Engineer: How does a binder grip helices lined with flexible lysines and glutamines, which water already satisfies, and only scattered hydrophobic residues? That is the problem on the divalent ion tolerance protein CutA1, and our binder is a nanobody.

Target sequence: MLIALTTFPNDGRKLKQLIQGLIKSGIAACIQRINYVKSYYMREGKLKTEEEKIVLIKFPKENKDQLTAFLKKNHPYQIPELVFLAPEDVDKVYLERVQSQAKKPAKK

Starting nanobody: QVQLVESGGGVVQAGGSLRLSCAASGSISGYAVLAWYRQAPGNVRRLVAAILSINGATNYEDSVRGRFTISRDNAENTVSLQMNSLKPEDTAIYYCNVFDINDDSDEPIESWGQGTQVTVSS

A model of the two together, with the target as the first chain:
Amino acid sequence: MLIALTTFPNDGRKLKQLIQGLIKSGIAACIQRINYVKSYYMREGKLKTEEEKIVLIKFPKENKDQLTAFLKKNHPYQIPELVFLAPEDVDKVYLERVQSQAKKPAKK
Amino acid sequence: QVQLVESGGGVVQAGGSLRLSCAASGSISGYAVLAWYRQAPGNVRRLVAAILSINGATNYEDSVRGRFTISRDNAENTVSLQMNSLKPEDTAIYYCNVFDINDDSDEPIESWGQGTQVTVSS
Repeated sequence: MLIALTTFPNDGRKLKQLIQGLIKSGIAACIQRINYVKSYYMREGKLKTEEEKIVLIKFPKENKDQLTAFLKKNHPYQIPELVFLAPEDVDKVYLERVQSQAKKPAKK
Repeated sequence: QVQLVESGGGVVQAGGSLRLSCAASGSISGYAVLAWYRQAPGNVRRLVAAILSINGATNYEDSVRGRFTISRDNAENTVSLQMNSLKPEDTAIYYCNVFDINDDSDEPIESWGQGTQVTVSS
């Protein structure tokens, strides 16, 4: 399995629908949304502070290309933060749940 | 909202084939997820296969992968499920579903068909 980490603007009206679409398509097994995140970064020599949401998407690694295409098509940012995390270890029972809850592309 | 009408269900012997069809009336966006679900008696409705409008990508439940094929005909506004090598455990009511992004609301546009029975005898 992989975990995708992405960020959304705090006022993202479509985020609920995008999360539901990732589940309904079978791309993702489980998604957590963390609201009221403060992001701190430098841009053009100035410290910026933004309020954002973090979204953690648990999915089978086979679905990575579909997940990327779905997010790029539907994400409100032109250059969205999209980081893929490979877990070093996953509880066996939980891993089996992730693999069974998501769906996989056709065999080639 | 889209109206959905399923057809193609019936009784078939194990190892046989059926083709389900779902006719959609109304507009479906390029962001929609079209899917077939199934529900066996006493169980929850579960996703069987999905097809994405954005690029035609497909996803399948493990138990049907390699046996079932979801496809879409944009000209006839239909989504089909070709079911090969049917097994008794495939017996269920099959439902067509459209999930669409709604630009005018934070609630999606979702439609369900009435369901079609598939019965696979051994």

Analyst: It has to replace that water with well-placed polar partners and cover the nonpolar patches. All structures and outcomes here are computed, not measured. Numbering is sequential along each chain, not an antibody scheme. Each round alters the baseline, the best nanobody so far, and the partners we name for its residues belong to the target.

Engineer: We begin in CDR3 with Phe99→Tyr, Ser105→Ala and Pro108→Gly. Phe99 lies against target Gln20, Gly21 and Lys24, Ser105's backbone hydrogen-bonds to Gln17, and Pro108 touches Gln17 and Gln20. Does the variant retain less predicted affinity?

Analyst: Yes, far less, and no reliable pose emerges. Losing both proline's rigidity and serine's hydroxyl may loosen the loop, but the effects can't be separated.

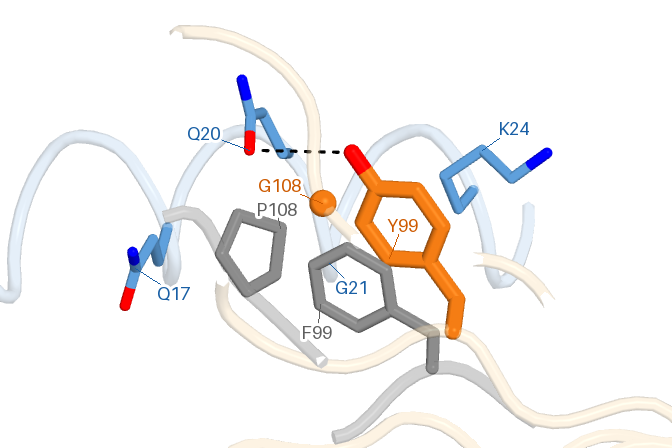
Phe99→Tyr and Pro108→Gly by target Gln17, Gln20 and Lys24, with old side chains gray, new ones orange and target residues blue. Dashes in these pictures mark polar contacts in a single prediction; a bond that most other predictions lack is treated as absent in the text.

Engineer: Any binding penalty from Ala50→Asp, Leu52→Ile and Ile101→Ser? In CDR2, Ala50 rests on target Ser25, while Leu52 grazes Ser25, Ile27 and Gln66. CDR3's Ile101 meets Gln17.

Analyst: A large predicted penalty, with no dependable placement. Putting a charge where a methyl fits against the target could be costly.

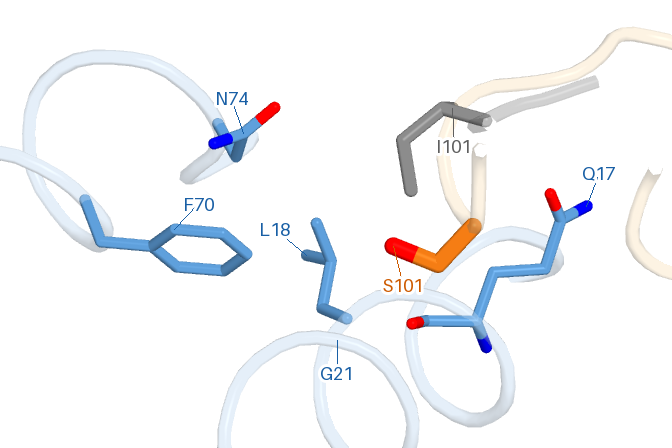
Ile101→Ser, overlaid on the earlier pose, near target Gln17, Leu18 and Phe70.

Engineer: Do Ile54→Asp, Phe99→Tyr and Asp103→Pro weaken or strengthen the association? CDR2's Ile54 leans on target Lys73, Phe99 covers Gln20, Gly21 and Lys24, and CDR3's Asp103 skims Lys14.

Analyst: They strengthen it in the model and enter the baseline. Tyr99 keeps the ring's packing and adds hydrogen bonds to Gln20 and Gln17's backbone. Pro103's backbone bonds to Lys14, and Asp54 still touches Lys73. Nanobody Tyr31 gains target Asn74, while Ile101 and Pro108 lose some packing. A hydroxyl plausibly suits this polar helix, though the credit is shared.

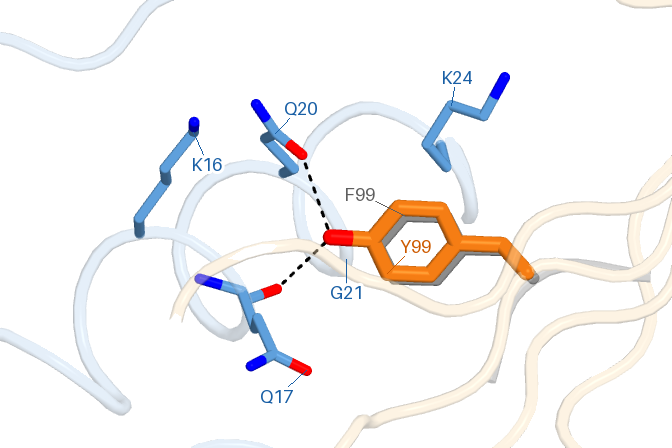
Phe99→Tyr beside target Gln17, Gln20, Gly21 and Lys24.

Engineer: Next come Asn59→Ser, Asn102→Ser and Glu107→Gly. CDR2's Asn59 hydrogen-bonds to target Gln66 and Ser25's backbone and contacts Lys103 and Lys104. In CDR3, Asn102's backbone bonds to Gln17, and Glu107 pairs with Lys16. Is less affinity retained?

Analyst: Much less is predicted, and the pose is uncertain. Glycine cannot form the salt bridge, and serine may not reproduce the amide's bonds at 59.

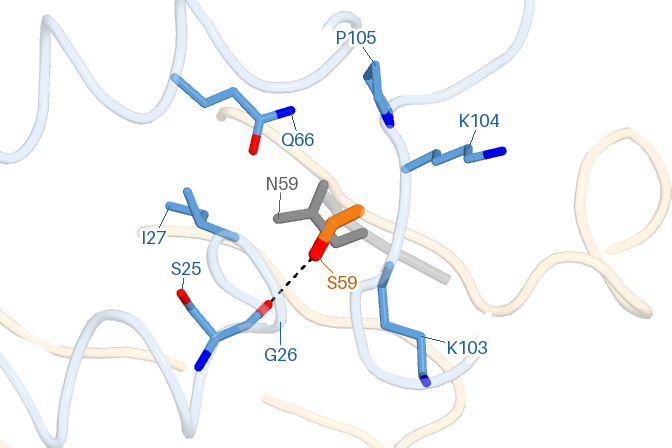
Asn59→Ser among target Ser25, Gln66, Lys103 and Lys104.

Engineer: Any penalty from Tyr31→Phe, Asp54→Phe, Tyr99→Phe and Asn102→Ser? CDR1's Tyr31 touches target Lys73 and Asn74, Asp54 touches Lys73, Tyr99 bonds to Gln17 and Gln20, and Asn102 to Gln17.

Analyst: Yes, a heavy computed one, without a trustworthy complex. Stripping polar groups may hurt, but the starting design docks with Phe99, so that reversal probably isn't the whole cause.

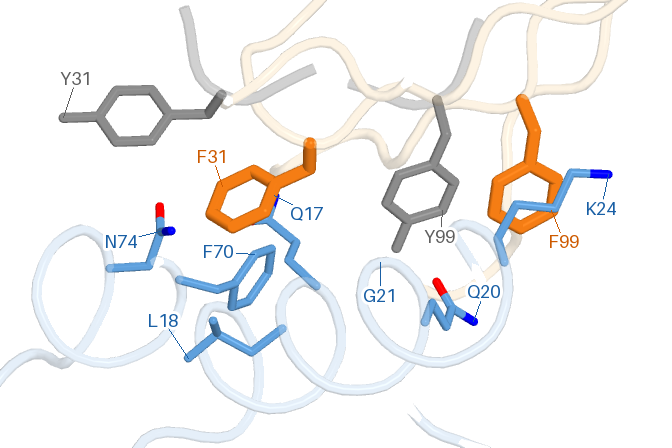
Tyr99→Phe and Tyr31→Phe with target Gln17, Gln20, Phe70 and Asn74.

Engineer: Do Asp54→Tyr, Asp100→Thr and Asn102→Gln weaken or strengthen binding? Asp54 sits against target Lys73, CDR3's Asp100 brushes Gln17, and Asn102's backbone bonds to it.

Analyst: Neither, by prediction, so the baseline stays. Tyr54 keeps Lys73 and hydrogen-bonds to Phe70's backbone, Thr100 remains marginal, and Gln102 preserves the backbone bond. Nanobody Ile101 gains Gln17 and Phe70, while Tyr31 loses Asn74. Position 54 seems not to require a charge.

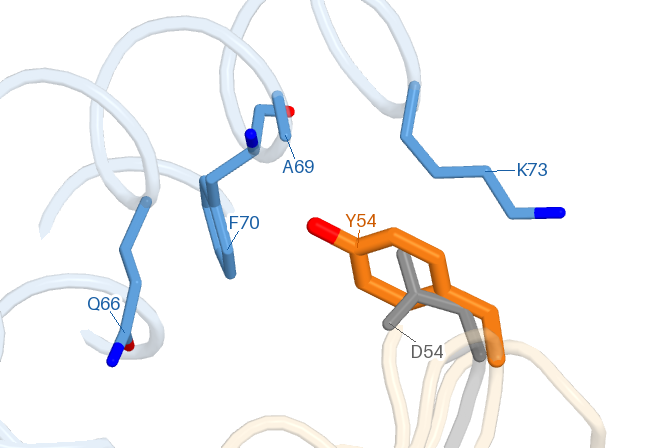
Asp54→Tyr near target Phe70 and Lys73.

Engineer: Consider Tyr99→Arg, Ile101→Tyr and Glu110→Phe. Tyr99 spans the target helix from Gln17 to Lys24, Ile101 hardly reaches Gln17, and CDR3's Glu110 forms a salt bridge with Lys24. Does this retain less affinity?

Analyst: Yes, far less in the model, which finds no convincing pose. Adding a cation near Lys24 while removing its acidic partner is probably unfavorable.

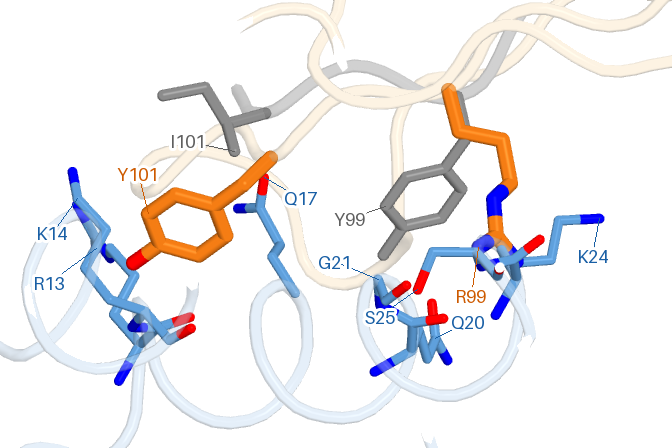
Tyr99→Arg and Ile101→Tyr, overlaid on the earlier pose, by target Gln17, Gln20 and Lys24.

Engineer: Is there a cost to Asn59→Leu, Ile101→Arg and Ser105→Leu? Asn59 bonds to target Ser25 and Gln66, Ile101 grazes Gln17, and Ser105's backbone bonds to Gln17.

Analyst: A steep predicted cost, with no settled docking. Leucine approximates asparagine's size but lacks its hydrogen-bonding amide, and another positive charge may suit this basic surface poorly.

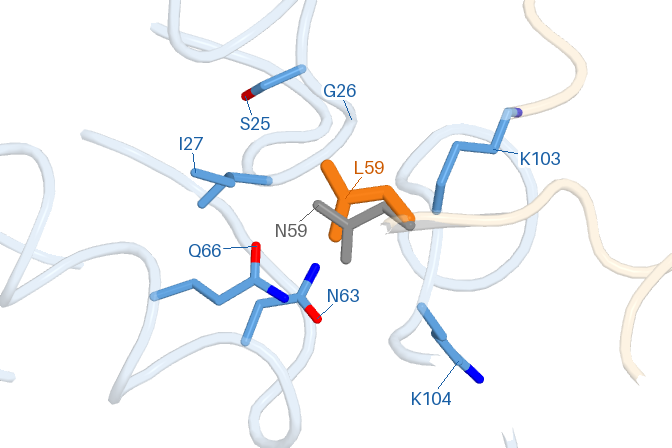
Asn59→Leu, overlaid on the earlier pose, near target Ser25 and Gln66.

Engineer: Which way do Ile101→Tyr, Asp106→His and Glu110→Gln move the association? Ile101 skims target Gln17, CDR3's Asp106 lies loosely by Arg13, Lys16 and Gln17, and Glu110 pairs with Lys24.

Analyst: They weaken it greatly in the prediction, leaving the pose unresolved. Glutamine keeps glutamate's shape without its charge, so lost electrostatic attraction is a candidate, as is crowding by Tyr101.

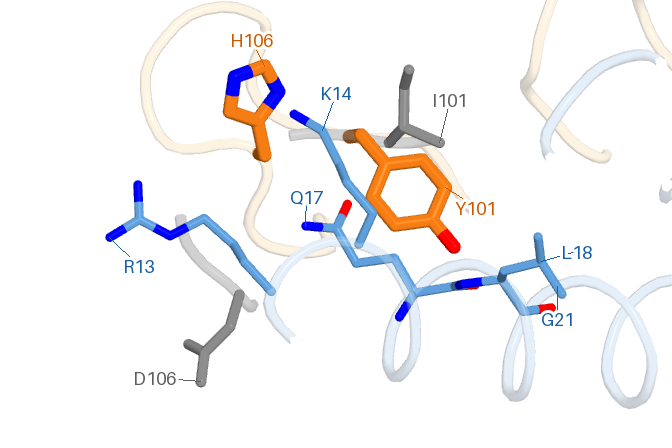
Ile101→Tyr and Asp106→His, overlaid on the earlier pose, near target Arg13, Lys14 and Gln17.

Engineer: Do Asn59→Thr, Tyr99→Phe, Asn102→Ser and Glu110→Met leave less affinity? Asn59 bonds to target Ser25 and Gln66, Tyr99 to Gln17 and Gln20, Asn102 to Gln17, and Glu110 to Lys24.

Analyst: Yes, much less is expected, and no credible complex forms. Several polar anchors change together, so none can be blamed alone.

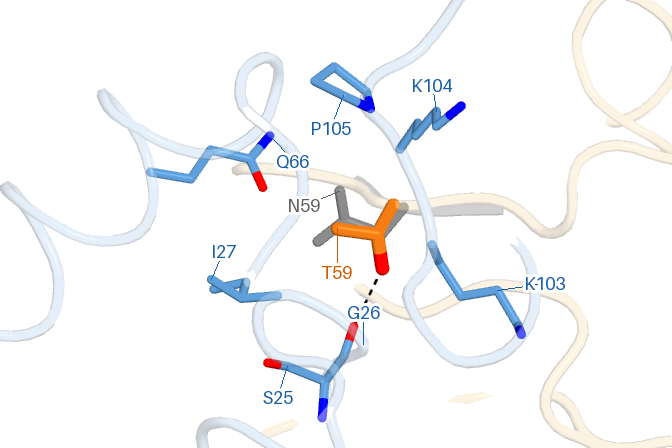
Asn59→Thr beside target Ser25, Gln66 and Lys104.

Engineer: Any penalty from Ala32→Asn, Asp104→Ser and Pro108→Gly? Neither Ala32 in CDR1 nor Asp104 in CDR3 makes lasting contact, while Pro108 rests on target Gln17.

Analyst: None; it's a predicted bonus, and all three join the baseline. The new residues make no stable contact themselves. Elsewhere, framework Asp62 gains a salt bridge to target Lys104, and Ile101 reaches Phe70 and Asn74. Tyr31 loses its packing and Asn102 its Gln17 bond. The loops may be resettling, but the contacts don't establish why this helps.

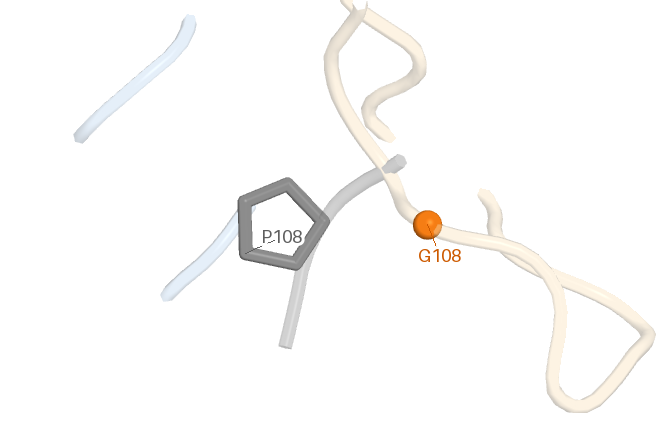
Pro108→Gly, with the old binder overlaid on the new pose and no target residue near enough to draw.

Engineer: Do Leu52→Glu, Asp54→Val and Tyr99→Ile weaken or strengthen binding? Leu52 lightly touches target Ser25, Ile27, Gln66 and Phe70, Asp54 meets Lys73, and Tyr99 covers Gln20, Gly21 and Lys24.

Analyst: They weaken it sharply in the model, with no assured pose. Glutamate may dislike those partly nonpolar neighbors, and isoleucine offers neither a flat ring nor a hydroxyl.

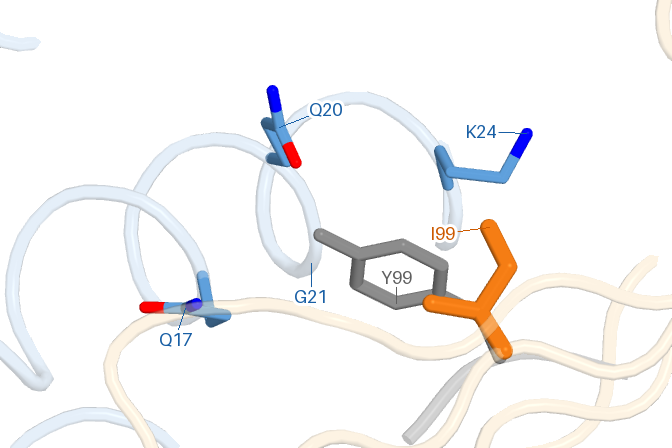
Tyr99→Ile, overlaid on the earlier pose, by target Gln20, Gly21 and Lys24.

Engineer: Now take Ala50→Asp, Ile101→Thr and Asn102→His. Ala50 contacts target Ser25, Ile101 lies against Gln17, Phe70 and Asn74, and Asn102 just reaches Lys14. Is less affinity retained?

Analyst: Far less, as computed, and the placement is doubtful. Asp50 again accompanies a smaller, polar residue at 101, and either could spoil close packing.

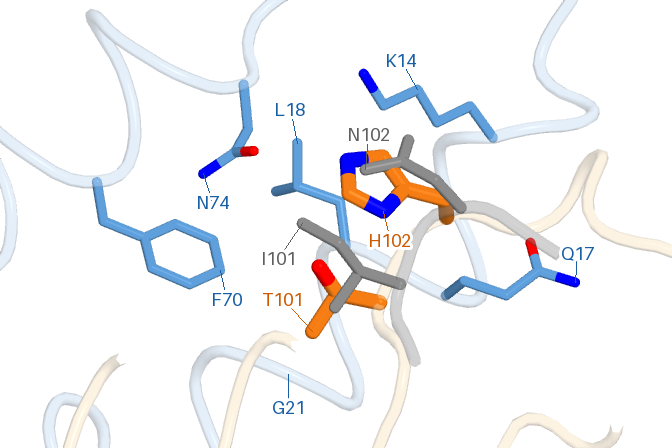
Ile101→Thr and Asn102→His, overlaid on the earlier pose, near target Lys14, Gln17 and Phe70.

Engineer: Any penalty from Asn59→Arg, Asn97→Asp, Tyr99→Phe and Ile101→Leu? Asn59 bonds to target Ser25 and Gln66, CDR3's Asn97 grazes Lys24, Tyr99 bonds to Gln17 and Gln20, and Ile101 touches Gln17, Phe70 and Asn74.

Analyst: A large predicted one, with no reliable arrangement. Arginine would bring bulk and positive charge beside target Lys103 and Lys104, perhaps masking the milder substitutions.

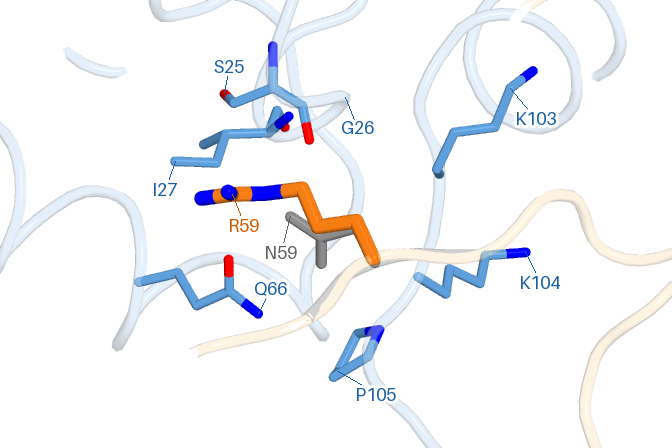
Asn59→Arg, overlaid on the earlier pose, among target Ser25, Gln66, Lys103 and Lys104.

Engineer: Do Tyr99→Asp, Ile109→Val and Glu110→Trp weaken or strengthen the association? Tyr99 and Glu110 both lie against target Lys24, Glu110 with a salt bridge, and CDR3's Ile109 brushes Gln17.

Analyst: The prediction is much weaker, without a dependable pose. Moving the acid to 99 apparently can't compensate for losing the ring there and the charge at 110.

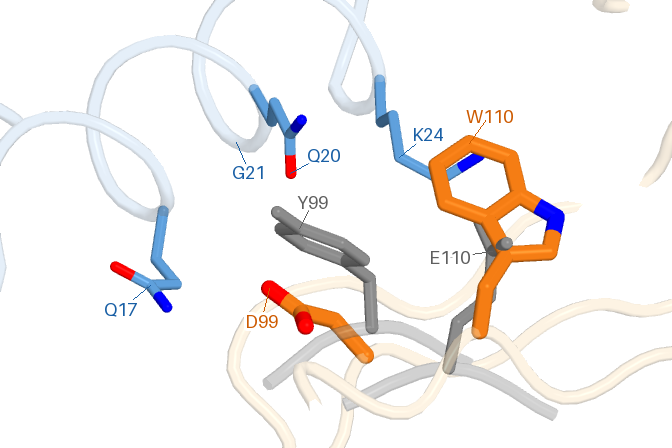
Tyr99→Asp and Glu110→Trp, overlaid on the earlier pose, near target Gln20 and Lys24.

Engineer: Do Leu52→Ser, Asp54→Ser, Tyr99→His and Pro103→Asp retain less affinity? Leu52 skims target Ile27, Phe70 and their neighbors, Asp54 meets Lys73, Tyr99 bonds to Gln17 and Gln20, and Pro103 rests on Gln17.

Analyst: Yes, far less is predicted, and no firm pose appears. Histidine may lack tyrosine's reach, while the serines offer little packing surface.

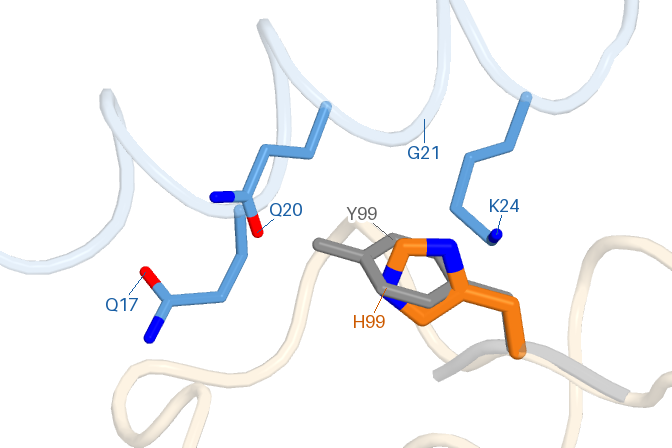
Tyr99→His, overlaid on the earlier pose, beside target Gln17 and Gln20.

Engineer: Any penalty from Asp54→Glu, Asn102→Asp and Glu110→Asp? Asp54 touches target Lys73, Asn102 grazes Lys14, and Glu110 both lies along Lys24 and pairs with its charge.

Analyst: Yes, a clear computed penalty, so the baseline stands. Yet Glu54 adds a salt bridge to Lys73, Asp102's backbone bonds to Gln17, and Asp110 keeps its bridge, losing only packing. These contacts don't readily explain the decline; exposed ion pairs may barely repay the water they displace.

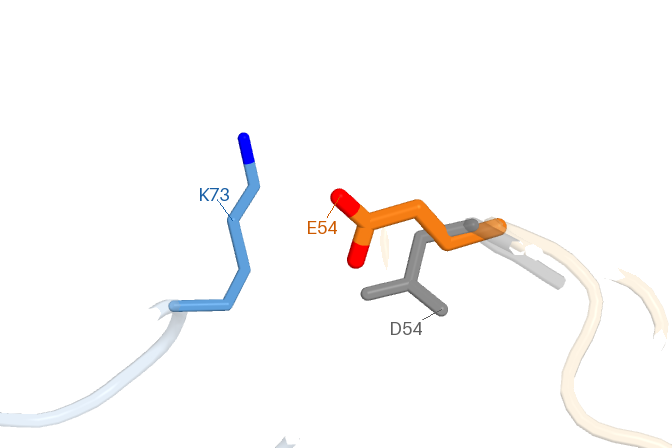
Asp54→Glu beside target Lys73.

Engineer: Do Asn32→Leu, Asp100→Arg, Ile109→Asp and Glu110→Asp weaken or strengthen binding? Asn32 has no lasting partner, Asp100 and Ile109 brush target Gln17, and Glu110 pairs with Lys24.

Analyst: They strengthen it in the model and become the baseline. Leu32 packs against Phe70, Asp110 holds the Lys24 bridge, Arg100 stays marginal, and Asp109 makes no stable contact. Nanobody Asn97 now bonds to Lys24 and Asn102 to Gln17. Ile101 trades Phe70 and Asn74 for Leu18, and Pro103 leaves Gln17. Better hydrophobic coverage may contribute. Asp110 also appears in the previous, weaker variant, so it can't claim the gain alone.

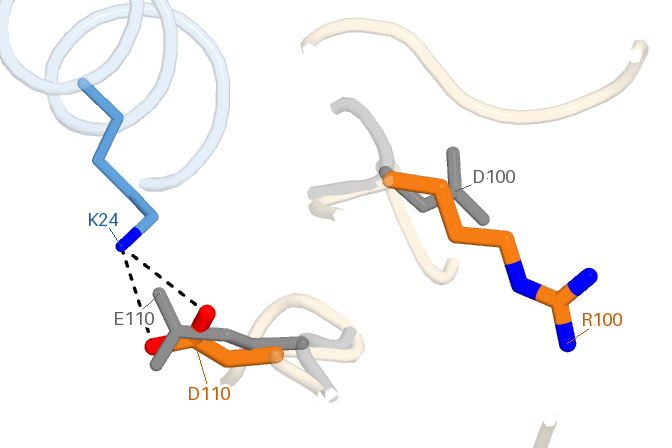
Glu110→Asp and Asp100→Arg, with target Lys24.

Engineer: Which design comes out best overall?

Analyst: That one, combining rounds three, eleven and eighteen. Its predicted binding is far better than the start's, with a confidently modelled interface.

Final nanobody: QVQLVESGGGVVQAGGSLRLSCAASGSISGYLVLAWYRQAPGNVRRLVAAILSDNGATNYEDSVRGRFTISRDNAENTVSLQMNSLKPEDTAIYYCNVYRINPSSDEGDDSWGQGTQVTVSS

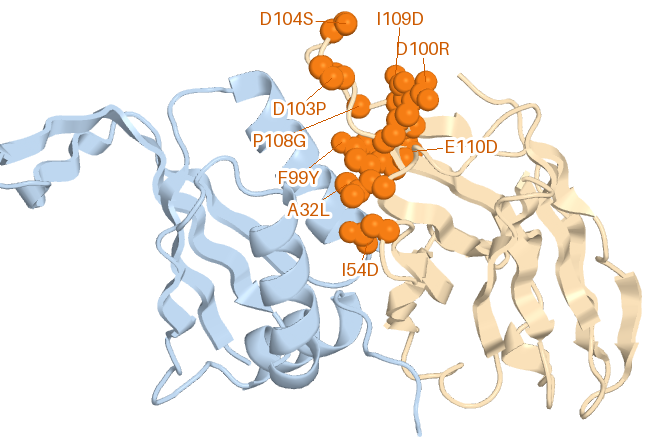
The whole final complex, target pale blue and binder pale orange, with side chains that differ from the start as orange spheres.

Engineer: What does this target want from a binder?

Analyst: The predictions favor tyrosine at nanobody position 99, packing and hydrogen-bonding along the target helix from Gln17 to Lys24, and asparagine at 59, linking Ser25 and Gln66. They favor acids at 62, 106, 107 and 110, facing target Lys104, Arg13, Lys16 and Lys24 respectively. Leucines at 32 and 52 cover Phe70, Ile101 meets Leu18, and small Ala50 fits against Ser25. The backbones of nanobody Asn102 and Ser105 hold Gln17, while framework Tyr60 and Arg65 hold the target's tail.

They disfavor replacing Asn59 or Ile101, removing the ring at 99 or the charge at 110, putting an acid at 50, and assuming that any extra salt bridge helps. Because every round combines substitutions, these preferences remain inferences.